Student: The target is the viral A-type inclusion protein from Mucilaginibacter: MKKILLAVITTSVLLGCNDAKKQQLQQEKHLLEDVIAVHDKVMANDEHLMKNKMVLDSMVKNIPTPAIKDSATVYLKLVDSADDAMGDWMHKFDAENKNKSHEEIMNYLGDQKKKIIVIEAQIDIAVKESNKYLSQFKK

The starting minibinder is: SGELDALIARLERVATENPDPRNDGPVLAVVKEIADRFPDDAWTALKSLSPKNKRFAQRLWFRYLVEKV

Computed backbone of the complex, before any changes:
């Protein structure tokens, strides 16, 4: 009776520890998937950013009118800043999370999700403003 | 390195020939080779691609690095 009860209690504790670790890994995986989902949403708008970059770059290089060259340079800088923010975020992202505790991983991924949402807004603004600027020249 | 330069030139051609992101296998294969053989230099090398192909390759690079873990 007492020996059987002790064995059952010991087995339950070991199973409980494994379940807690599995739950932590599942939470980390789900938050990572959320970060990647936001990244993929941002990348859907990125084609427009790159298209506008090519047009603005050509205008800066090839249009001799100083006023147009200057205004195109402003929008080229806006587009390049958004492009660099996205690229820098992807380059610096730590997918392996070596030497991090569960809490550190959850905090890191939460922070990265917030950052990529800010980058999404920056790209949206850059696309909208450069589209508006370019519309006055292309018809 | 000369090998990395050759791989980047191949990546530019393959991505230009296979632009549909729904059929990215040929482009992904080259991106994986660059990532595996030149992990420390690959990101900088991808920046030398034409703007459209650069971003296509960067997206595949990011997806591959996440999937490896």
């Amino acid at each position: 009776m007492k020996k059987i009860l002790l064995a059952v209690i010991t087995t339950s504790v070991l199973l409980g520890c494994n379940d807690a670790k599995k739950q932590q890994l599942q939470q980390e995986k789900h938050l990572l998937e959320d970060v990647i989902a936001v990244h993929d949403k941002v990348m859907a708008n990125d084609e427009h950013l790159m298209k506008n970059k090519m047009v603005l770059d050509s205008m800066v290089k090839n249009i001799p009118t100083p006023a147009i060259k200057d205004s195109a340079t402003v929008y080229l800088k806006l587009v390049d800043s958004a492009d660099d923010a996205m690229g820098d975020w992807m380059h610096k992202f730590d997918a392996e999370n070596k030497n991090k505790s569960h809490e550190e991983i959850m905090n890191y991924l939460g922070d990265q999700k917030k950052k990529i949402i800010v980058i999404e807004a920056q790209i949206d603004i850059a696309v909208k403003e450069s589209n508006k600027y370019l519309s006055q020249f292309k018809k | 390195s000369g090998e990395l330069d050759a791989l980047i030139a191949r990546l530019e051609r393959v991505a230009t020939e296979n632009p549909d992101p729904r059929n990215d296998g040929p482009v992904l294969a080259v991106v994986k080779e660059i990532a595996d053989r030149f992990p420390d230099d690959a990101w900088t090398a991808l920046k030398s691609l034409s703007p459209k192909n650069k971003r296509f390759a960067q997206r595949l690079w990011f997806r591959y690095l996440v999937e490896k873990v």

The structures and outcomes here are computed rather than measured, so real binding may differ.

The first round is Phe62Tyr, at a binder residue resting against the target's Ile36, His39, Trp89, Met90 and Phe93. Is binding predicted to be lost?

Tutor: Yes, predicted binding declines sharply. The variant can't be placed reliably on the target. Probably this largely nonpolar pocket has no good way to accommodate the added hydroxyl.

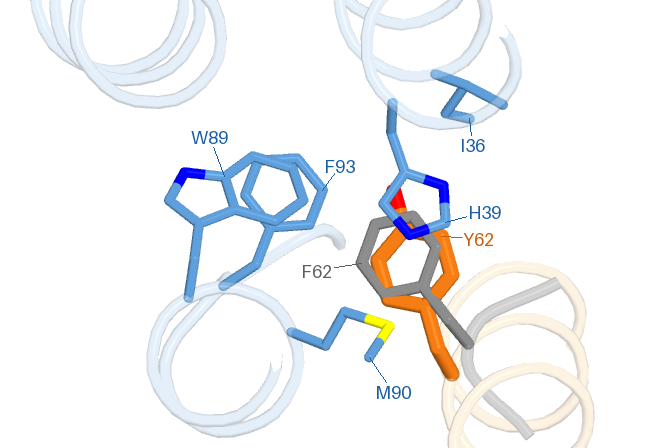
Phe62Tyr, with the old side chain gray, the new one orange, and target residues Ile36, His39, Trp89, Met90 and Phe93 blue. Each close-up shows one of several predicted models, with close polar atoms joined by dashes; the text goes by what most predictions agree on, which may be fewer bonds.

Student: The binder's Val66 touches the target's Ile36. Can you tell me whether Val66Trp improves or worsens modelled binding?

Tutor: Worsens it. Tryptophan still touches only Ile36, so its bulk may be awkward to fit while bringing no new partner.

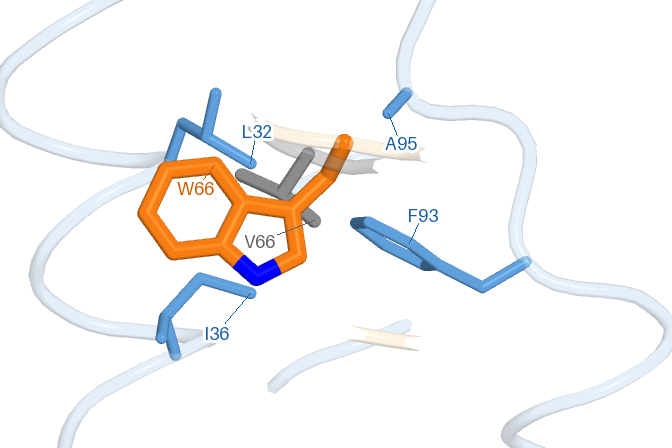
Val66Trp beside target residues Leu32, Ile36, Phe93 and Ala95.

Student: The binder's Arg55 lies against the target's Met43, Asp46, Met86 and Met90, forms salt bridges with Asp46 and Asp83, and hydrogen-bonds to Asp83's backbone. Does Arg55Asn compromise predicted binding relative to the parent?

Tutor: No, it's an improvement, and this becomes the parent. Asparagine hydrogen-bonds to the target's Asp46 and Met43 backbone, and touches Glu47. The binder's Arg59 gains a hydrogen bond to that backbone and a salt bridge with Glu47, while its Pro51 reaches the target's Met50. A shorter side chain may let helix 4 of the binder settle more snugly.

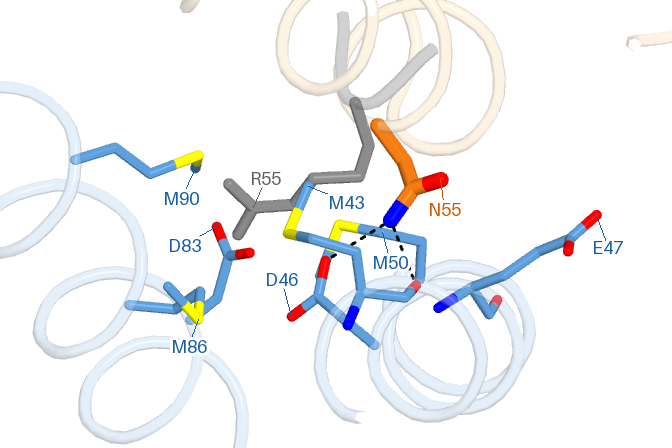
Arg55Asn among target residues Met43, Asp46, Glu47, Asp83 and Met90.

Student: Val69, in the binder's terminal loop, meets the target's Ala95 and Glu96. Is Val69Ala tolerated without loss of predicted affinity?

Tutor: Yes, and computed affinity even improves, so the replacement is kept. Alanine meets the same loop residues, which leaves the gain unexplained by contacts.

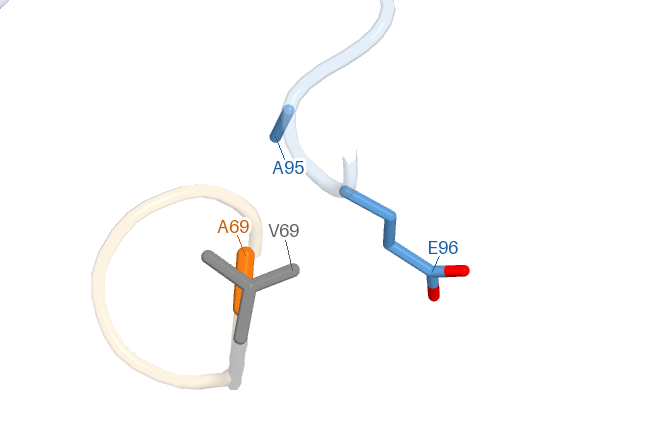
Val69Ala next to target residues Ala95 and Glu96.

Student: Pro51, in the binder's helix 4, sits against the target's Met50, Lys53 and Met54. True or false: Pro51Tyr would outperform the parent in modelled binding.

Tutor: False, it would underperform badly. Tyrosine keeps Lys53 and Met54 but loses Met50. The binder's Val66 picks up the target's Phe93, yet Asn55 loses its hold on the target's Met43 backbone and Glu47. The large ring probably shifts the helix.

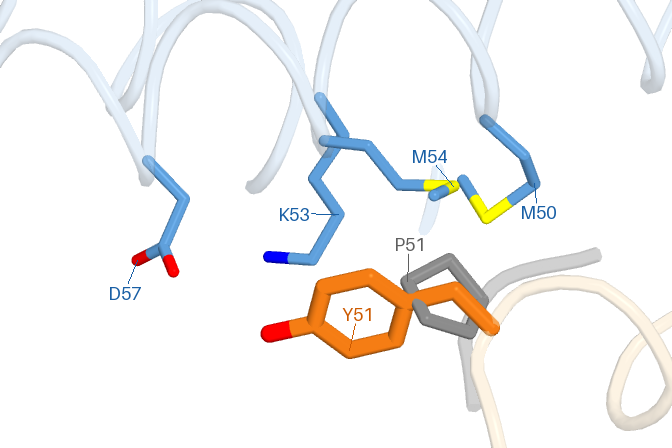
Pro51Tyr with target residues Met50, Lys53, Met54 and Asp57.

Student: Trp43, in the binder's helix 3, covers the target's Gly87, Met90 and His91. So if I introduce Trp43Phe, does predicted binding go down?

Tutor: No, it goes up, and Phe43 joins the parent. It covers the same patch, while the binder's Trp61 and Leu65 now reach the target's Met90 and Ala95, respectively. The smaller ring may allow a closer approach.

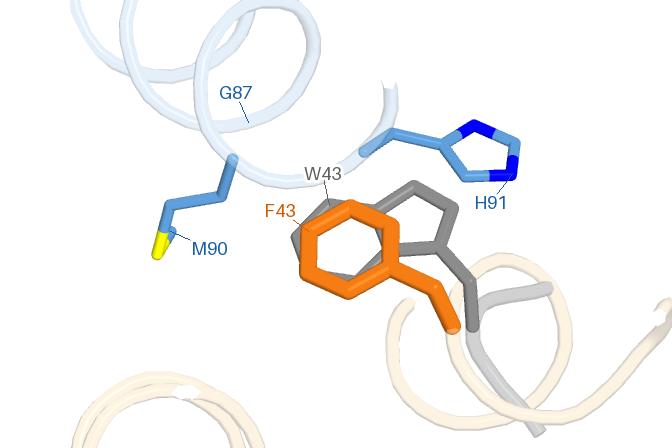
Trp43Phe against target residues Gly87, Met90 and His91.

Student: Gln58, in the binder's helix 4, leans on the target's Met90. Is binding expected to be lost with Gln58Val?

Tutor: Yes, it's expected to decline steeply. Valine still touches Met90, and the binder's Arg63 gains a salt bridge with the target's Asp40. However, the binder's Pro51 leaves the target's Lys53, and Asn55 and Arg59 leave the target's Glu47. Valine branches near the backbone and suits helices less well, which may disturb the fit.

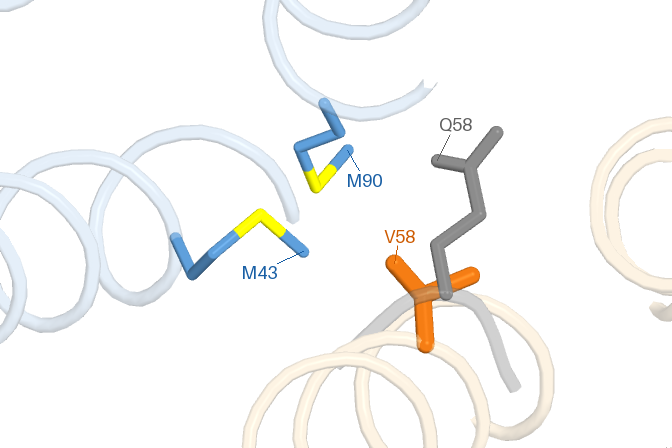
Gln58Val near target residues Met43 and Met90.

Student: The binder's Asn55 hydrogen-bonds to the target's Asp46 and Met43 backbone, and touches Glu47. Can you tell me whether Asn55His improves or worsens computed binding?

Tutor: Worsens it. Histidine keeps those interactions and adds packing against Met43, but the binder's Arg59 loses its salt bridge with Glu47. Like arginine, histidine may be too large for the closest fit.

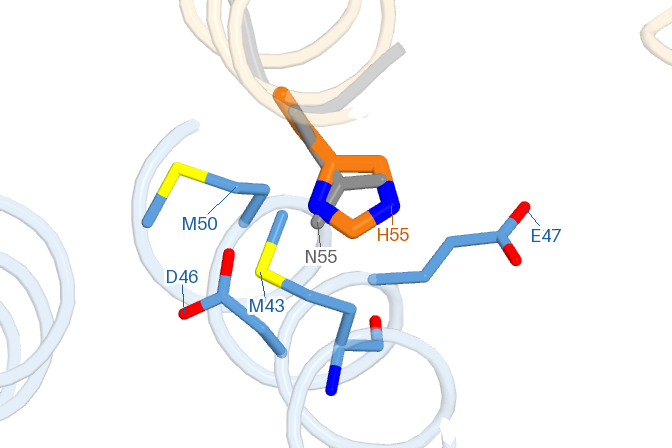
Asn55His among target residues Met43, Asp46, Glu47 and Met50.

Student: Leu65, late in the binder's helix 4, contacts the target's Ala95. Does Leu65Phe compromise predicted binding relative to the parent?

Tutor: No, it roughly matches it, and the parent stays. Phenylalanine contacts the target's Phe93 as well as Ala95, while the binder's Trp61 comes off the target's Met90. These changes may cancel.

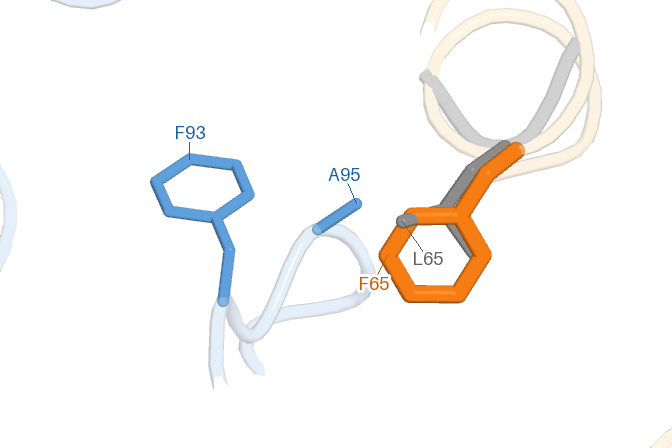
Leu65Phe beside target residues Phe93 and Ala95.

Student: The binder's Phe43 lies over the target's Gly87, Met90 and His91. Is Phe43Gln tolerated without loss of modelled affinity?

Tutor: No, much of the modelled affinity is lost. Glutamine retains only His91, and a new salt bridge from the binder's Lys47 to the target's Asp88 doesn't compensate. A flexible polar chain seems a poor substitute for a flat nonpolar face.

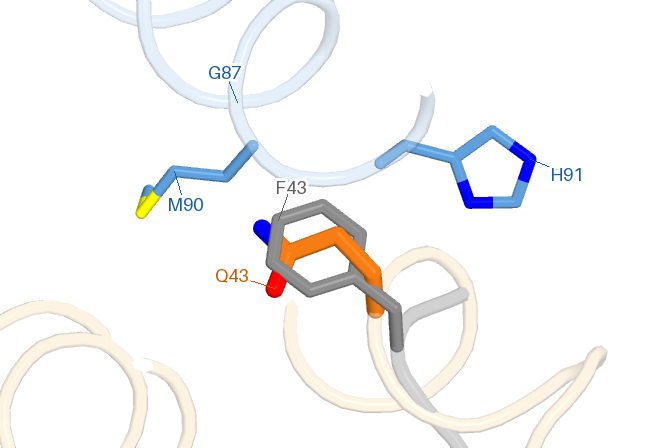
Phe43Gln with target residues Gly87, Met90 and His91.

Student: In this parent, Phe62 nestles among the target's His39, Trp89, Met90 and Phe93. True or false: Phe62His would outperform the parent in predicted binding.

Tutor: False, it would fall far short. No dependable bound arrangement emerges. Histidine is aromatic but considerably more polar, so burying it here is probably costly.

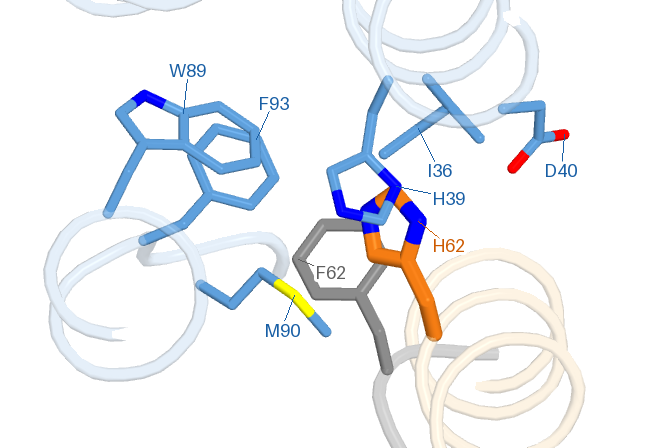
Phe62His amid target residues His39, Asp40, Trp89, Met90 and Phe93.

Student: Back to the binder's Phe43, on the target's Gly87, Met90 and His91. If I introduce Phe43Leu, does computed binding go down?

Tutor: Yes, it drops a long way. Leucine touches the same residues, but contacts elsewhere rearrange. The binder's Lys47, Pro51 and Lys52 pick up the target's Asp84, Lys51 and Glu47, respectively, while the binder's Pro51, Asn55 and Arg59 lose interactions with the target's Lys53, Asp46 and Glu47. Being nonpolar seems insufficient; a flat ring may sit better over glycine's exposed backbone.

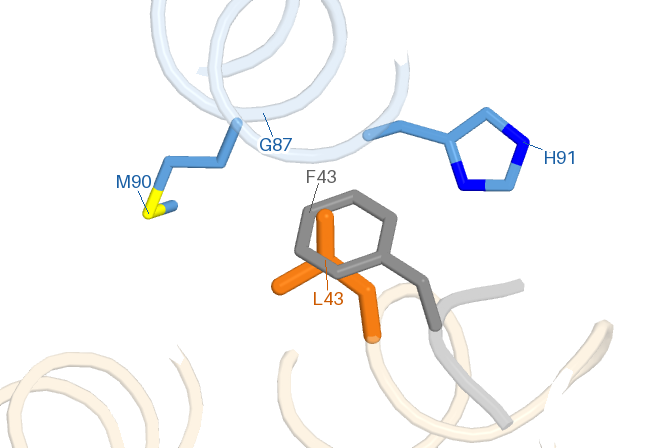
Phe43Leu against target residues Gly87, Met90 and His91.

Student: Next is Phe62Ser, where the binder's ring meets the target's His39, Trp89, Met90 and Phe93. Is binding predicted to be lost?

Tutor: Yes, predicted binding falls heavily, and where the binder sits becomes uncertain. Serine is small and polar, so it likely leaves the pocket mostly empty and offers little to its nonpolar walls.

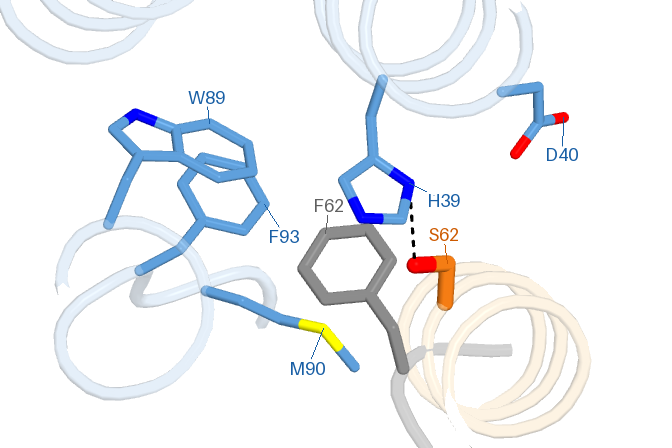
Phe62Ser among target residues His39, Asp40, Trp89, Met90 and Phe93.

Student: The binder's Pro51 still contacts the target's Met50, Lys53 and Met54. Can you tell me whether Pro51Phe improves or worsens modelled binding?

Tutor: Worsens it greatly. Phenylalanine trades Met54 for the target's Asp83. The binder's Asn55 loses the target's Met43 backbone and Glu47, and the salt bridge from the binder's Arg59 breaks. Since this ring has no hydroxyl, bulk or the loss of proline's rigidity is the likelier problem.

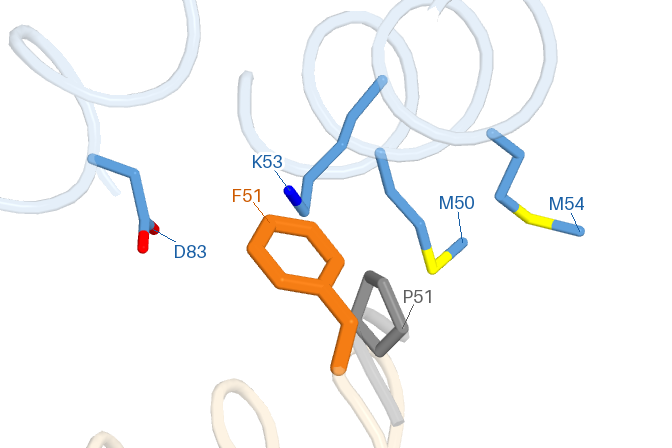
Pro51Phe with target residues Met50, Lys53, Met54 and Asp83.

Student: Lys54, in the binder's helix 4, forms a salt bridge with the target's Asp83. Does Lys54His compromise predicted binding relative to the parent?

Tutor: Yes, it compromises it severely. Histidine makes a hydrogen bond to Asp83 in place of the salt bridge, and the binder's Phe43 and Leu65 come away from the target's Met90 and Ala95, respectively. Shorter and mostly uncharged, histidine probably can't supply the reach and positive charge that suit this aspartate.

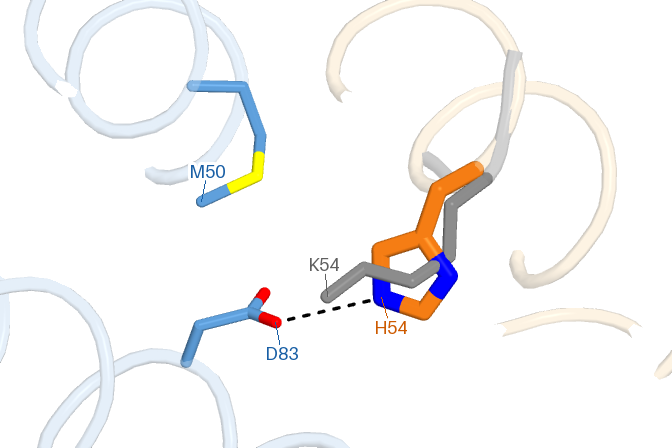
Lys54His near target residues Met50 and Asp83.

Student: Pro51Tyr comes up again, now in a parent carrying Phe43, with the proline against the target's Met50, Lys53 and Met54. True or false: this variant would outperform the parent in computed binding.

Tutor: False, it would again underperform by a wide margin. This time tyrosine keeps Met50 and Lys53 but loses Met54, and the binder's Asn55 and Arg59 both let go of the target's Glu47. The aromatic replacements here all seem to unsettle the polar contacts farther along the helix.

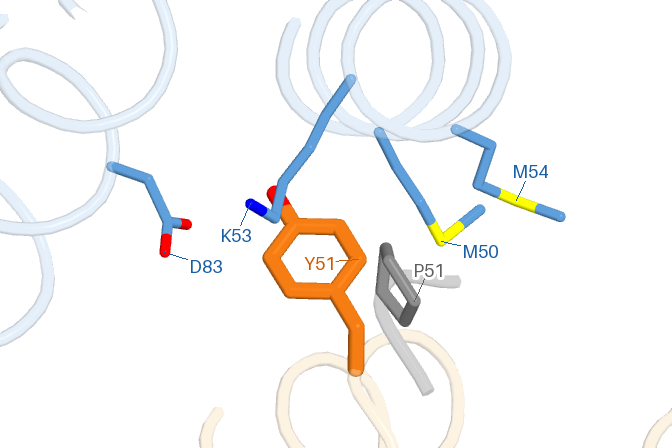
Pro51Tyr beside target residues Met50, Lys53, Met54 and Asp83.

Student: Phe62Tyr also returns in this parent, whose Phe62 rests on the target's His39, Trp89, Met90 and Phe93. Is it tolerated without loss of predicted affinity?

Tutor: No, the predicted loss is large, and once more there is no trustworthy placement on the target. The replacements kept elsewhere apparently do nothing to make this pocket accept a hydroxyl.

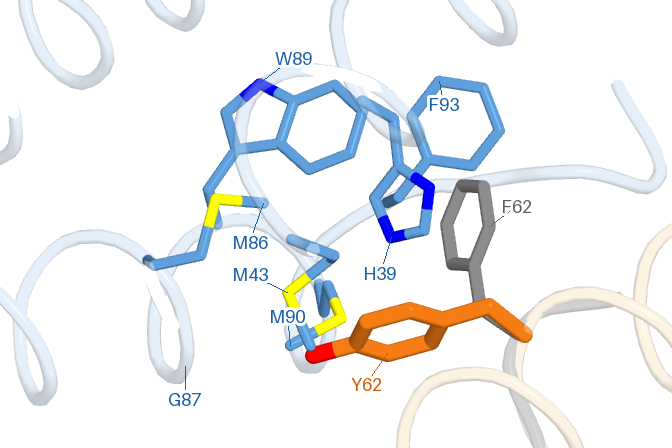
Phe62Tyr laid onto the parent's pose, with target residues His39, Met43, Trp89, Met90 and Phe93.

Student: The binder's Leu65 lies against Ala95 in a loop of the target. So if I introduce Leu65Val, does modelled binding go down?

Tutor: No, it holds about steady, and the parent is unchanged. Valine only grazes Ala95. With both a larger and a smaller side chain tolerated, this contact probably contributes little.

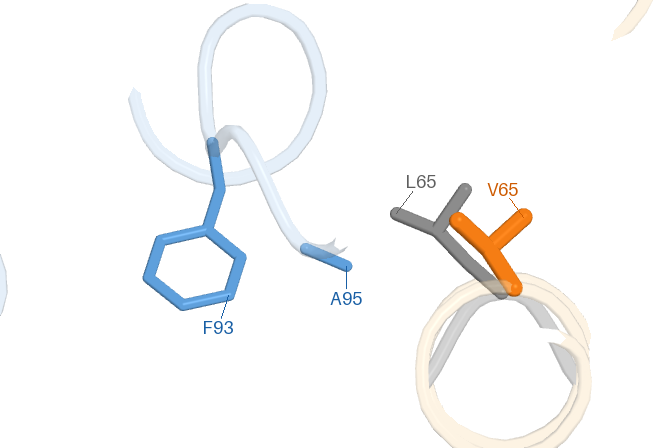
Leu65Val next to target residues Phe93 and Ala95.

Student: Which design comes out best overall?

Tutor: The one carrying Trp43Phe + Arg55Asn + Val69Ala. It is predicted to bind far better than the start, and its interface is modelled with confidence. Its sequence is: SGELDALIARLERVATENPDPRNDGPVLAVVKEIADRFPDDAFTALKSLSPKNKNFAQRLWFRYLVEKA

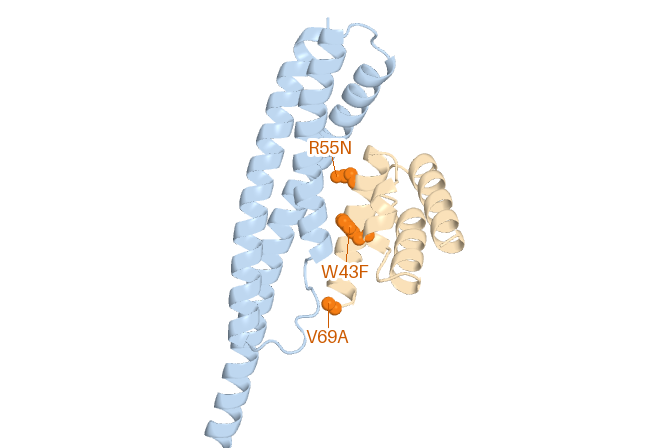
The whole final complex, with the target pale blue, the binder pale orange and the side chains that differ from the start as orange spheres.

Student: What does this target want from a binder?

Tutor: The predictions favor two phenylalanines around the target's Met90. The binder's Phe62 sits in the pocket that Met90 forms with His39, Trp89 and Phe93, where tyrosine, histidine and serine all fare very poorly. The binder's Phe43 covers the target's Gly87 and His91, doing better than tryptophan and far better than leucine or glutamine.

Along the binder's helix 4, they favor a compact Pro51 against the target's Met50, Lys53 and Met54, a positive Lys54 for the target's Asp83, and glutamine over valine at position 58. At position 55 they prefer a small polar asparagine to arginine or histidine. It hydrogen-bonds to the target's Asp46 and Met43 backbone, and appears to let the binder's Arg59 pair with the target's Glu47.

Near the binder's end, position 65 accepts leucine, phenylalanine or valine, and position 69 does better with alanine than valine. The predictions argue against aromatic rings at position 51, tryptophan at 66 and polar groups at 43 or 62. They also disfavor replacements that pull the binder away from the target's Glu47, even when a new salt bridge appears elsewhere.